# Reading a nanobody interface on a Vibrio transcription regulator

The starting design is a 116-residue nanobody set against a negative regulator of transcription from Vibrio, or possibly one domain of it. It meets a largely helical surface with all three CDR loops and part of its framework.

Target: MTQEITNVDANVRRDWTKREIMNALEDVGTSVRAISIANGKAPGTYYMVWNNTYRKAQEAIANALELSPEEIWPSRYQPKKGRCDVPNS

Starting design: QVQLQESGGGLVQAGGSLRLSCVASGRIDSNTLMVWFRQAPGKERKFVAAIQDTWTMYAESVKGRFTISRDNAKNTVHLQMNSLKPEDTAVYYCHSLDTDTLEVYWGKGTQVTVSS

Backbone model:
Amino acid sequence: MTQEITNVDANVRRDWTKREIMNALEDVGTSVRAISIANGKAPGTYYMVWNNTYRKAQEAIANALELSPEEIWPSRYQPKKGRCDVPNS
Amino acid sequence: QVQLQESGGGLVQAGGSLRLSCVASGRIDSNTLMVWFRQAPGKERKFVAAIQDTWTMYAESVKGRFTISRDNAKNTVHLQMNSLKPEDTAVYYCHSLDTDTLEVYWGKGTQVTVSS
């Protein structure tokens, strides 16, 4: 909400959209297909990340963009009520 | 909306050949990722081959024996299976993924049985 007024390191906001992620991957010369294959999976497997939390796909995509997966999918890394520990690795 | 229908399965002797077809009804273009998977009883579904536009890929276990191809005029994807082995016995499924809309469709499968 107030990310623009946060002075240092922008606040975590909404999840990136599918289009934003795919455009960013294209800009760095890759694709979900290519990442899926590079990780030993069928070409379409990592596309399942759109429908479900899929930690390995999220990590591989974020790594290709030189980001953390938390920056791309903040909603998937928020602590549940009563859990304030480190995020899942 | 896309419906996929596989055909061309059957019983064949080891060393033989089969040609599978997957006919799509509805809108499919060359940028749709089309994949063949197979599933033996009690096993997980496994990747066999894929095609998107002119790009193709094969599982290592079928390289050199299977060929995927696409007839865009007929909305059909083919899997030519040569030098068949008993290990190729499975239900073969056609799968489509539109990489722009992320729509996914599956066919109902066609049985391939390879006997010794």
């Amino acid at each position: 909400m107030t990310q623009e007024i946060t002075n240092v390191d922008a606040n975590v906001r909404r999840d990136w959209t599918k289009r934003e992620i795919m455009n960013a991957l294209e800009d760095v010369g890759t694709s979900v297909r290519a990442i899926s294959i590079a990780n030993g999976k069928a070409p379409g497997t990592y596309y399942m990340v759109w429908n479900n939390t899929y930690r390995k796909a999220q990590e591989a995509i974020a790594n290709a963009l030189e980001l953390s997966p938390e920056e791309i999918w903040p909603s998937r890394y928020q602590p549940k009520k009563g859990r304030c520990d480190v995020p899942n690795s | 909306q896309v419906q996929l229908q596989e055909s061309g399965g059957g019983l064949v002797q080891a060393g033989g050949s089969l040609r599978l077809s997957c006919v799509a009804s509805g809108r499919i273009d060359s940028n749709t990722l089309m994949v063949w998977f197979r599933q033996a009883p009690g096993k997980e579904r496994k990747f066999v081959a894929a095609i998107q536009d002119t790009w193709t890929m094969y599982a290592e276990s079928v390289k050199g024996r299977f060929t995927i191809s696409r007839d865009n005029a007929k909305n059909t994807v083919h899997l030519q299976m040569n030098s068949l082995k008993p290990e190729d016995t499975a239900v073969y499924y056609c799968h489509s993924l539109d990489t722009d809309t992320l729509e996914v469709y599956w066919g109902k499968g066609t049985q391939v049985t390879v006997s010794s």

Numbering runs sequentially along each chain, without an antibody scheme. The structures are computed, and each effect on binding reflects a model's rating of the interface, not a measurement.

The binder's Leu33, in CDR1, and its framework residues Phe37 and Phe47 gather around the target's loop at Ala42 and Pro43. In CDR2, Gln52 hydrogen-bonds to the target's Arg33, while Trp55 and Met57 lie against its Ile37 and Pro43. In CDR3, Leu97, Thr99 and Leu102 surround the target's Tyr47.

Each variant is compared with the reference, the best design up to that point, beginning with the starting design. All mutations are in the binder.

## CDR3 near the target's Lys18 and Tyr47

What happens with glutamate in place of Thr101, which only grazes the target's Lys18?

Prediction: The variant ranks far lower, and the model cannot place it reliably. A salt bridge to the lysine might seem likely, and the old contact does not explain the result. One possibility is that a second negative charge beside the binder's Asp100 unsettles the loop.

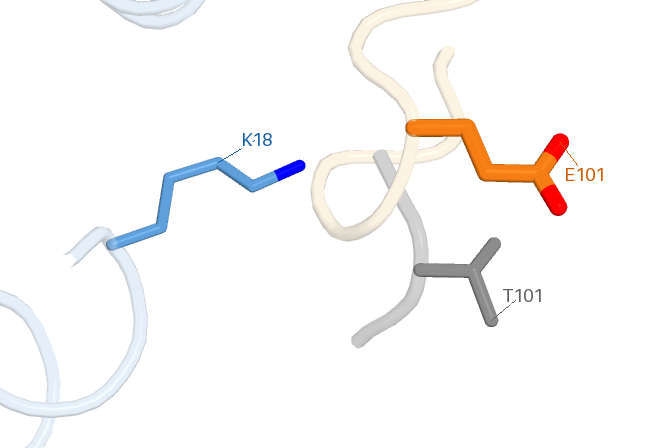
Glutamate in place of Thr101, overlaid on the reference pose near the target's Lys18, with the old side chain gray, the new one orange and target residues blue. Dashes in these pictures mark polar contacts in a single prediction; only those that persist from model to model count as bonds in the text.

How does isoleucine in place of Thr101 fare, at the same glancing contact with the target's Lys18?

Prediction: Predicted binding is essentially unchanged, so threonine stays. Isoleucine also just brushes the lysine, suggesting that added hydrophobic surface finds little to cover here.

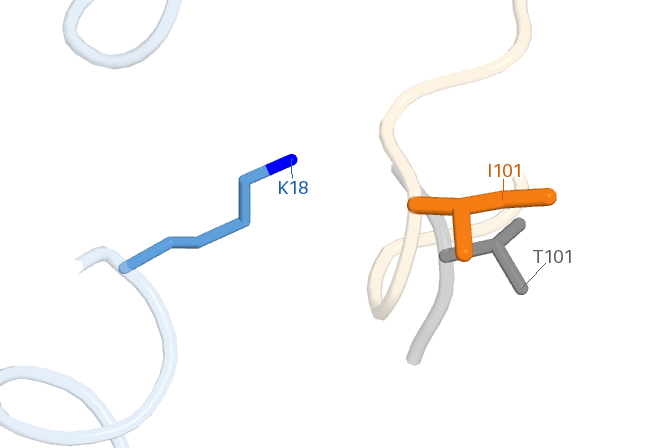
Isoleucine in place of Thr101, beside the target's Lys18.

What follows from glycine in place of Asp53, which has no lasting contact with the target, together with isoleucine in place of Thr99, which rests against the target's Tyr47?

Prediction: The variant comes out ahead and becomes the reference, carrying both mutations forward. Gly53 still makes no consistent contact. Ile99 keeps the contact with Tyr47 and adds a backbone hydrogen bond to the target's Trp50, while the binder's Asp100 gains one to the target's Lys18. A more hydrophobic side chain may seat CDR3 better, though the two mutations cannot be credited separately.

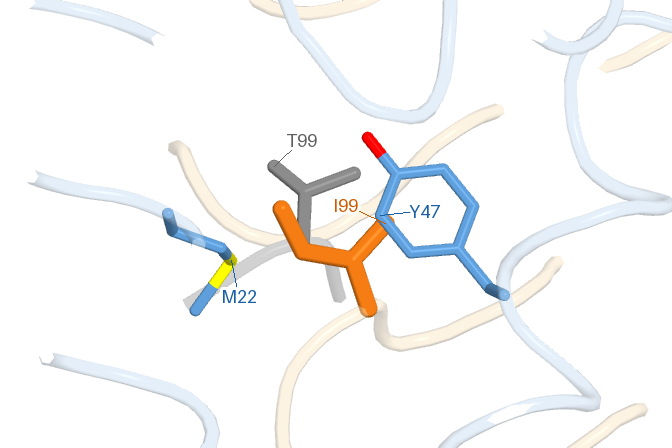
Isoleucine in place of Thr99, with the target's Met22 and Tyr47.

Ile99 now touches the target's Tyr47 and bonds through its backbone to the target's Trp50. What does tryptophan in place of Ile99 do?

Prediction: Predicted binding is much weaker, and no dependable complex emerges. The indole is probably too large for a space that accepts threonine or isoleucine.

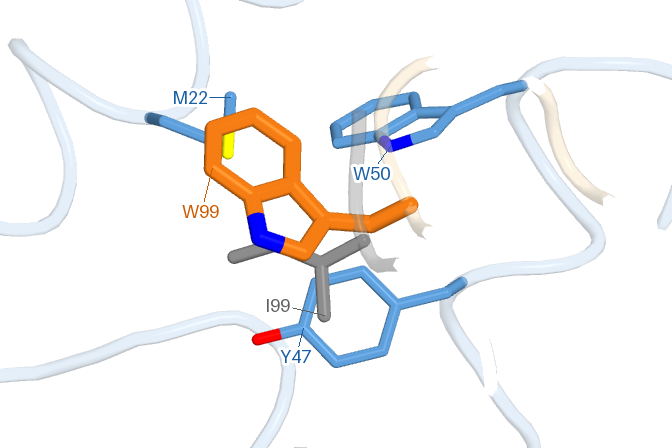
Tryptophan in place of Ile99, overlaid on the reference pose with the target's Met22, Tyr47 and Trp50.

What about glutamate in place of Leu97, which in the reference nestles against the target's Gly44, Tyr47 and Met48?

Prediction: By the model, this variant is far less likely to bind, and its position is uncertain. Glutamate would have to give up water on a mostly nonpolar patch, with no positive partner among these residues.

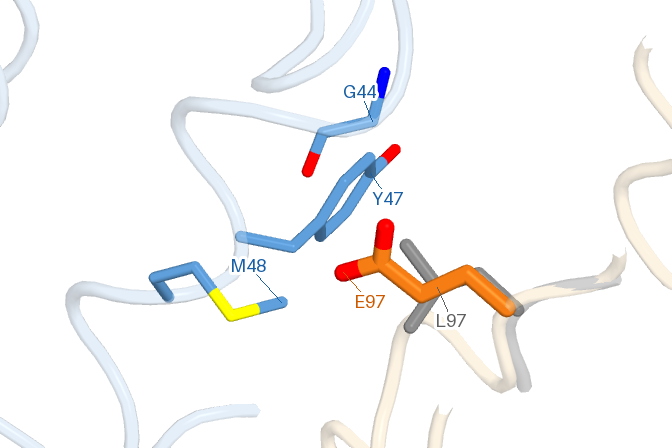
Glutamate in place of Leu97, overlaid on the reference pose with the target's Gly44, Tyr47 and Met48.

## Across the CDR2 and CDR3 contacts

Met57 leans on the target's Ile37, and Ile99 on its Tyr47. How does the design respond to valine in place of Met57 plus phenylalanine in place of Ile99?

Prediction: The pair falls far behind, without a trustworthy pose. Crowding by another aromatic ring at position 99 would echo the tryptophan result, but this variant alone cannot assign the loss.

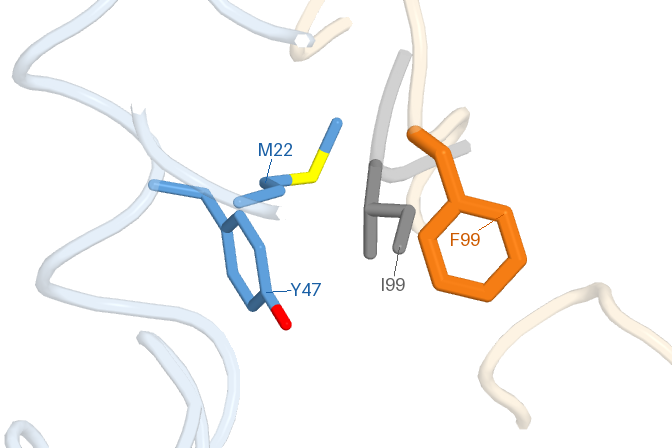
Phenylalanine in place of Ile99, overlaid on the reference pose with the target's Met22 and Tyr47.

Trp55 covers the target's Arg33, Ile37 and Pro43, while Leu97 meets its Gly44, Tyr47 and Met48. What results from tyrosine in place of Trp55 and histidine in place of Leu97?

Prediction: The variant is greatly inferior by the score, and the model settles on no clear arrangement. Tyrosine offers a smaller ring, and histidine brings polarity to a greasy patch. Either or both could be responsible.

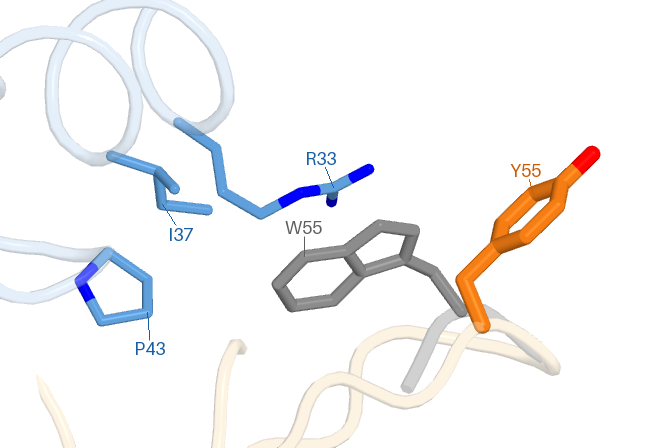
Tyrosine in place of Trp55, overlaid on the reference pose with the target's Arg33, Ile37 and Pro43.

How does phenylalanine in place of Trp55 fare alongside threonine in place of Ile99? The old residues touch the target's Arg33, Ile37 and Pro43, and its Tyr47 and Trp50, respectively.

Prediction: The ranking drops steeply, and the docking becomes unreliable. The starting design accommodated threonine at 99, which casts some suspicion on the lost tryptophan, though neither mutation is isolated here.

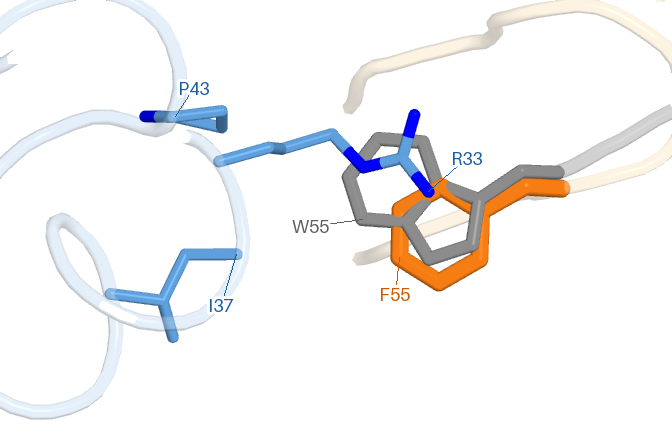
Phenylalanine in place of Trp55, overlaid on the reference pose with the target's Arg33, Ile37 and Pro43.

What is the effect of isoleucine in place of Leu97, against the target's Gly44, Tyr47 and Met48?

Prediction: Predicted binding is weaker. Ile97 reaches only Gly44, and the binder's Asp100 loses the salt bridge it makes with the target's Lys18 in the reference. A new contact between the binder's Ala50 and the target's Pro43 does not compensate. Isoleucine branches closer to the backbone than leucine, so shape appears to matter here as well as hydrophobicity.

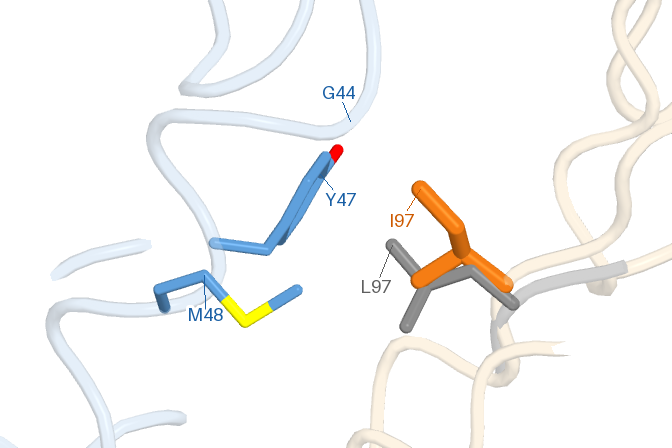
Isoleucine in place of Leu97, with the target's Gly44, Tyr47 and Met48.

Leu97 and Ile99 both touch the target's Tyr47. What comes of aspartate in place of Leu97 combined with threonine in place of Ile99?

Prediction: This variant ranks far below the reference and has no well-defined pose. A charge at 97 is a plausible cause, given the glutamate result, but the return to threonine may contribute.

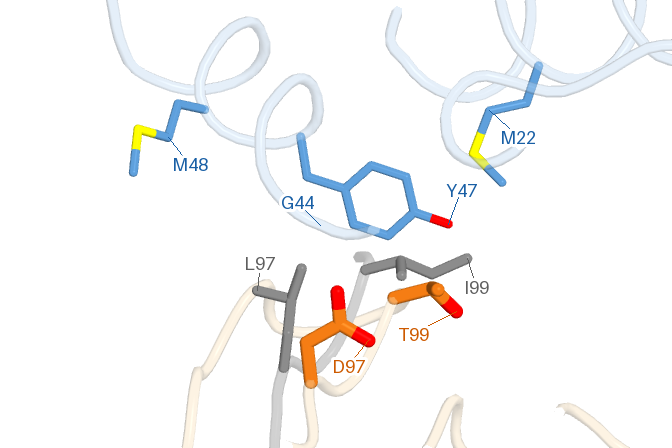
Aspartate in place of Leu97 and threonine in place of Ile99, with the target's Met22, Gly44, Tyr47 and Met48.

Met57 contacts the target's Ile37, and Asp100 holds the target's Lys18 by a salt bridge and a backbone hydrogen bond. What happens with tyrosine in place of Met57 and asparagine in place of Asp100?

Prediction: The model finds binding much less likely and offers no convincing placement. Asparagine cannot form the salt bridge, and tyrosine may crowd Ile37. Their separate costs are unknown.

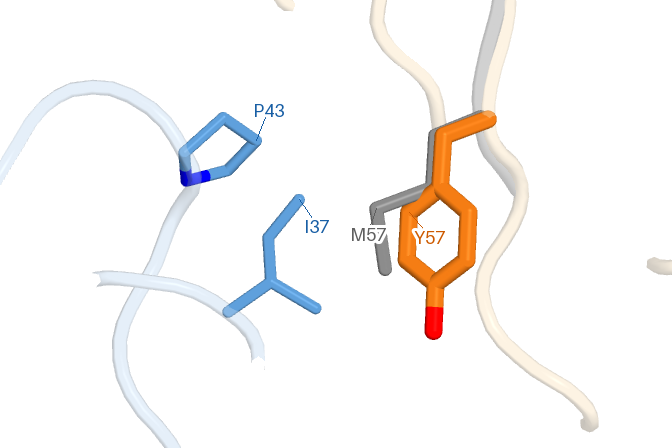
Tyrosine in place of Met57, overlaid on the reference pose with the target's Ile37 and Pro43.

## The base of CDR3

What does glycine in place of Val104 do, given that the valine has no persistent contact with the target?

Prediction: The variant ranks higher, and Gly104 is kept in the new reference. Glycine makes no regular contact either, but the binder's Phe47 now reaches the target's Ile37. The benefit seems indirect, perhaps because a freer loop lets the nanobody settle differently. The contacts do not establish the cause.

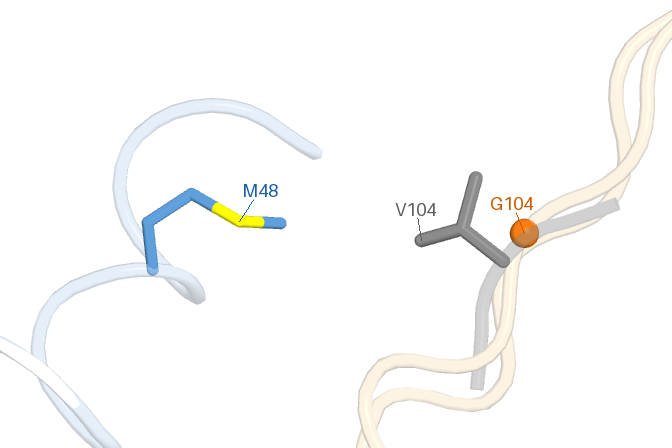
Glycine in place of Val104, with the target's Met48.

## CDR2 near the target's Arg33 and Ile37

Gln52 lies against the target's Arg33 and hydrogen-bonds to it, while Met57 touches the target's Ile37. How do glutamate in place of Gln52 and glutamate in place of Met57 fare together?

Prediction: The variant comes out far behind, and the pose shifts. Glu52 bonds to the backbone of the target's Gly44 instead of pairing with Arg33, and Glu57 bonds to the target's terminal Ser89. The binder's Phe47 loses the target's Ile37 and Ala42. Two charges probably suit this largely nonpolar region poorly, though neither can be blamed individually.

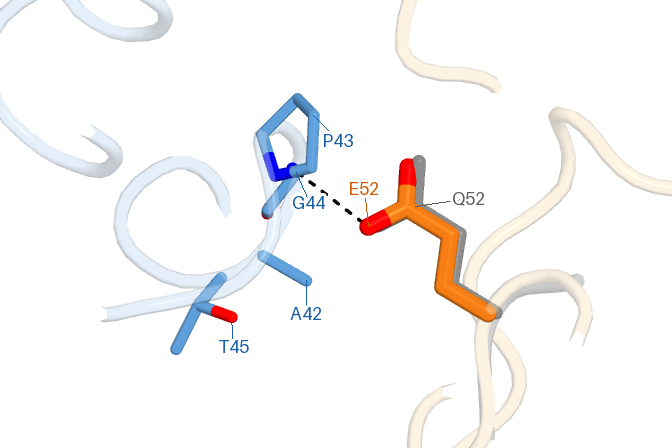
Glutamate in place of Gln52, with the old binder overlaid on the new pose beside the target's Ala42, Pro43, Gly44 and Thr45.

In the current reference, Trp55 lies along the target's Arg33. What does tyrosine in place of Trp55 do by itself?

Prediction: It is far inferior by the score, with no reliable pose. All three variants lacking this tryptophan fare badly, and this one isolates the position. The broad indole probably covers the arginine in a way that a single ring cannot.

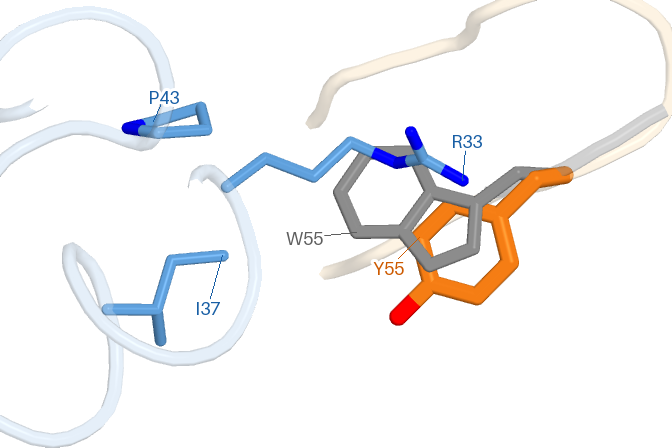
Tyrosine in place of Trp55, overlaid on the reference pose with the target's Arg33, Ile37 and Pro43.

And what does valine in place of Met57 do by itself, at the contact with the target's Ile37?

Prediction: Predicted binding is stronger, and this variant becomes the reference. Val57 retains the Ile37 contact, perhaps more economically, since a short branched side chain has less flexibility to lose. This points to phenylalanine at 99 as the likelier problem in the earlier pair, although the background has since changed.

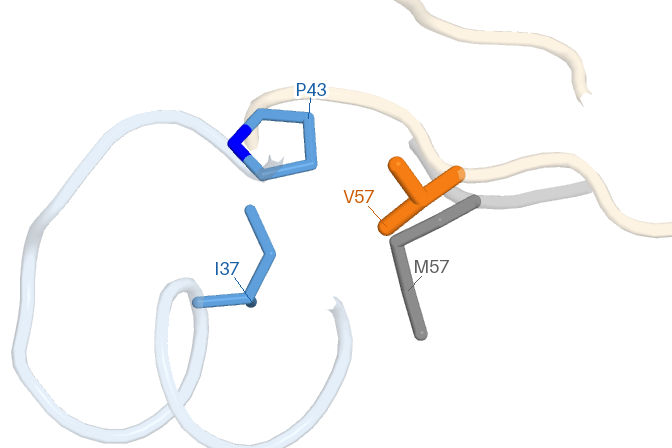
Valine in place of Met57, with the target's Ile37 and Pro43.

## CDR3 near the target's Trp50

Leu102 sits against the target's Tyr47, Met48, Trp50 and Asn51. What follows from glutamine in place of Leu102?

Prediction: The variant ranks much lower, and the model cannot dock it with any certainty, so leucine stays. A polar amide is probably a poor substitute against these aromatic and methionine side chains.

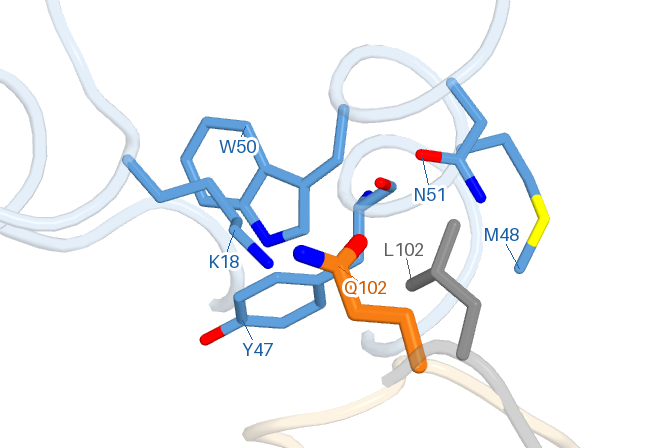
Glutamine in place of Leu102, overlaid on the reference pose with the target's Lys18, Tyr47, Met48, Trp50 and Asn51.

## The whole interface

The best design overall carries glycine in place of Asp53, valine in place of Met57, isoleucine in place of Thr99 and glycine in place of Val104. It ranks far above the starting design, and its interface is predicted with confidence.

Final design: QVQLQESGGGLVQAGGSLRLSCVASGRIDSNTLMVWFRQAPGKERKFVAAIQGTWTVYAESVKGRFTISRDNAKNTVHLQMNSLKPEDTAVYYCHSLDIDTLEGYWGKGTQVTVSS

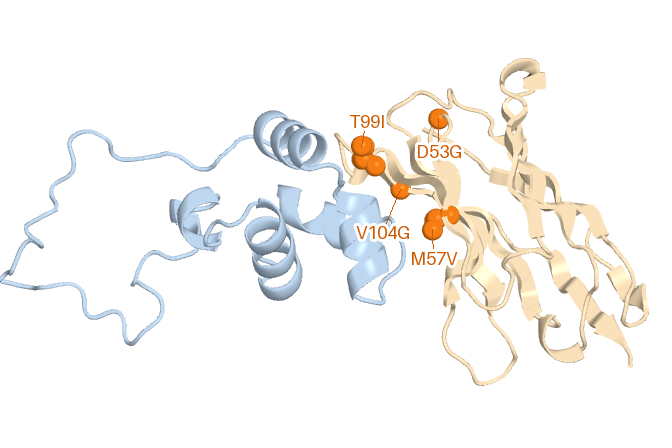
The final complex, with the target pale blue, the binder pale orange and the side chains that differ from the start as orange spheres.

The predictions favor well-fitted aliphatic side chains around the target's Tyr47: leucine at binder positions 97 and 102, and isoleucine at 99, though that mutation arrived together with Gly53. Beside them, the binder's Asp100 pairs with the target's Lys18.

At the target's Arg33, the model favors tryptophan at 55, accompanied by a hydrogen bond from the binder's Gln52. Compact valine at 57 suits the target's Ile37, and glycine at 104 appears to help indirectly. The binder's Leu33, Phe37 and Phe47 cover the target's Ala42 and Pro43, but are never varied.

The predictions argue against charge or earlier branching at binder position 97, bulky aromatics at 99, a smaller ring at 55, a polar amide at 102, and glutamate at 101 or at 52 and 57 together. In these models, a nearby lysine or arginine is not enough to make an added acid useful.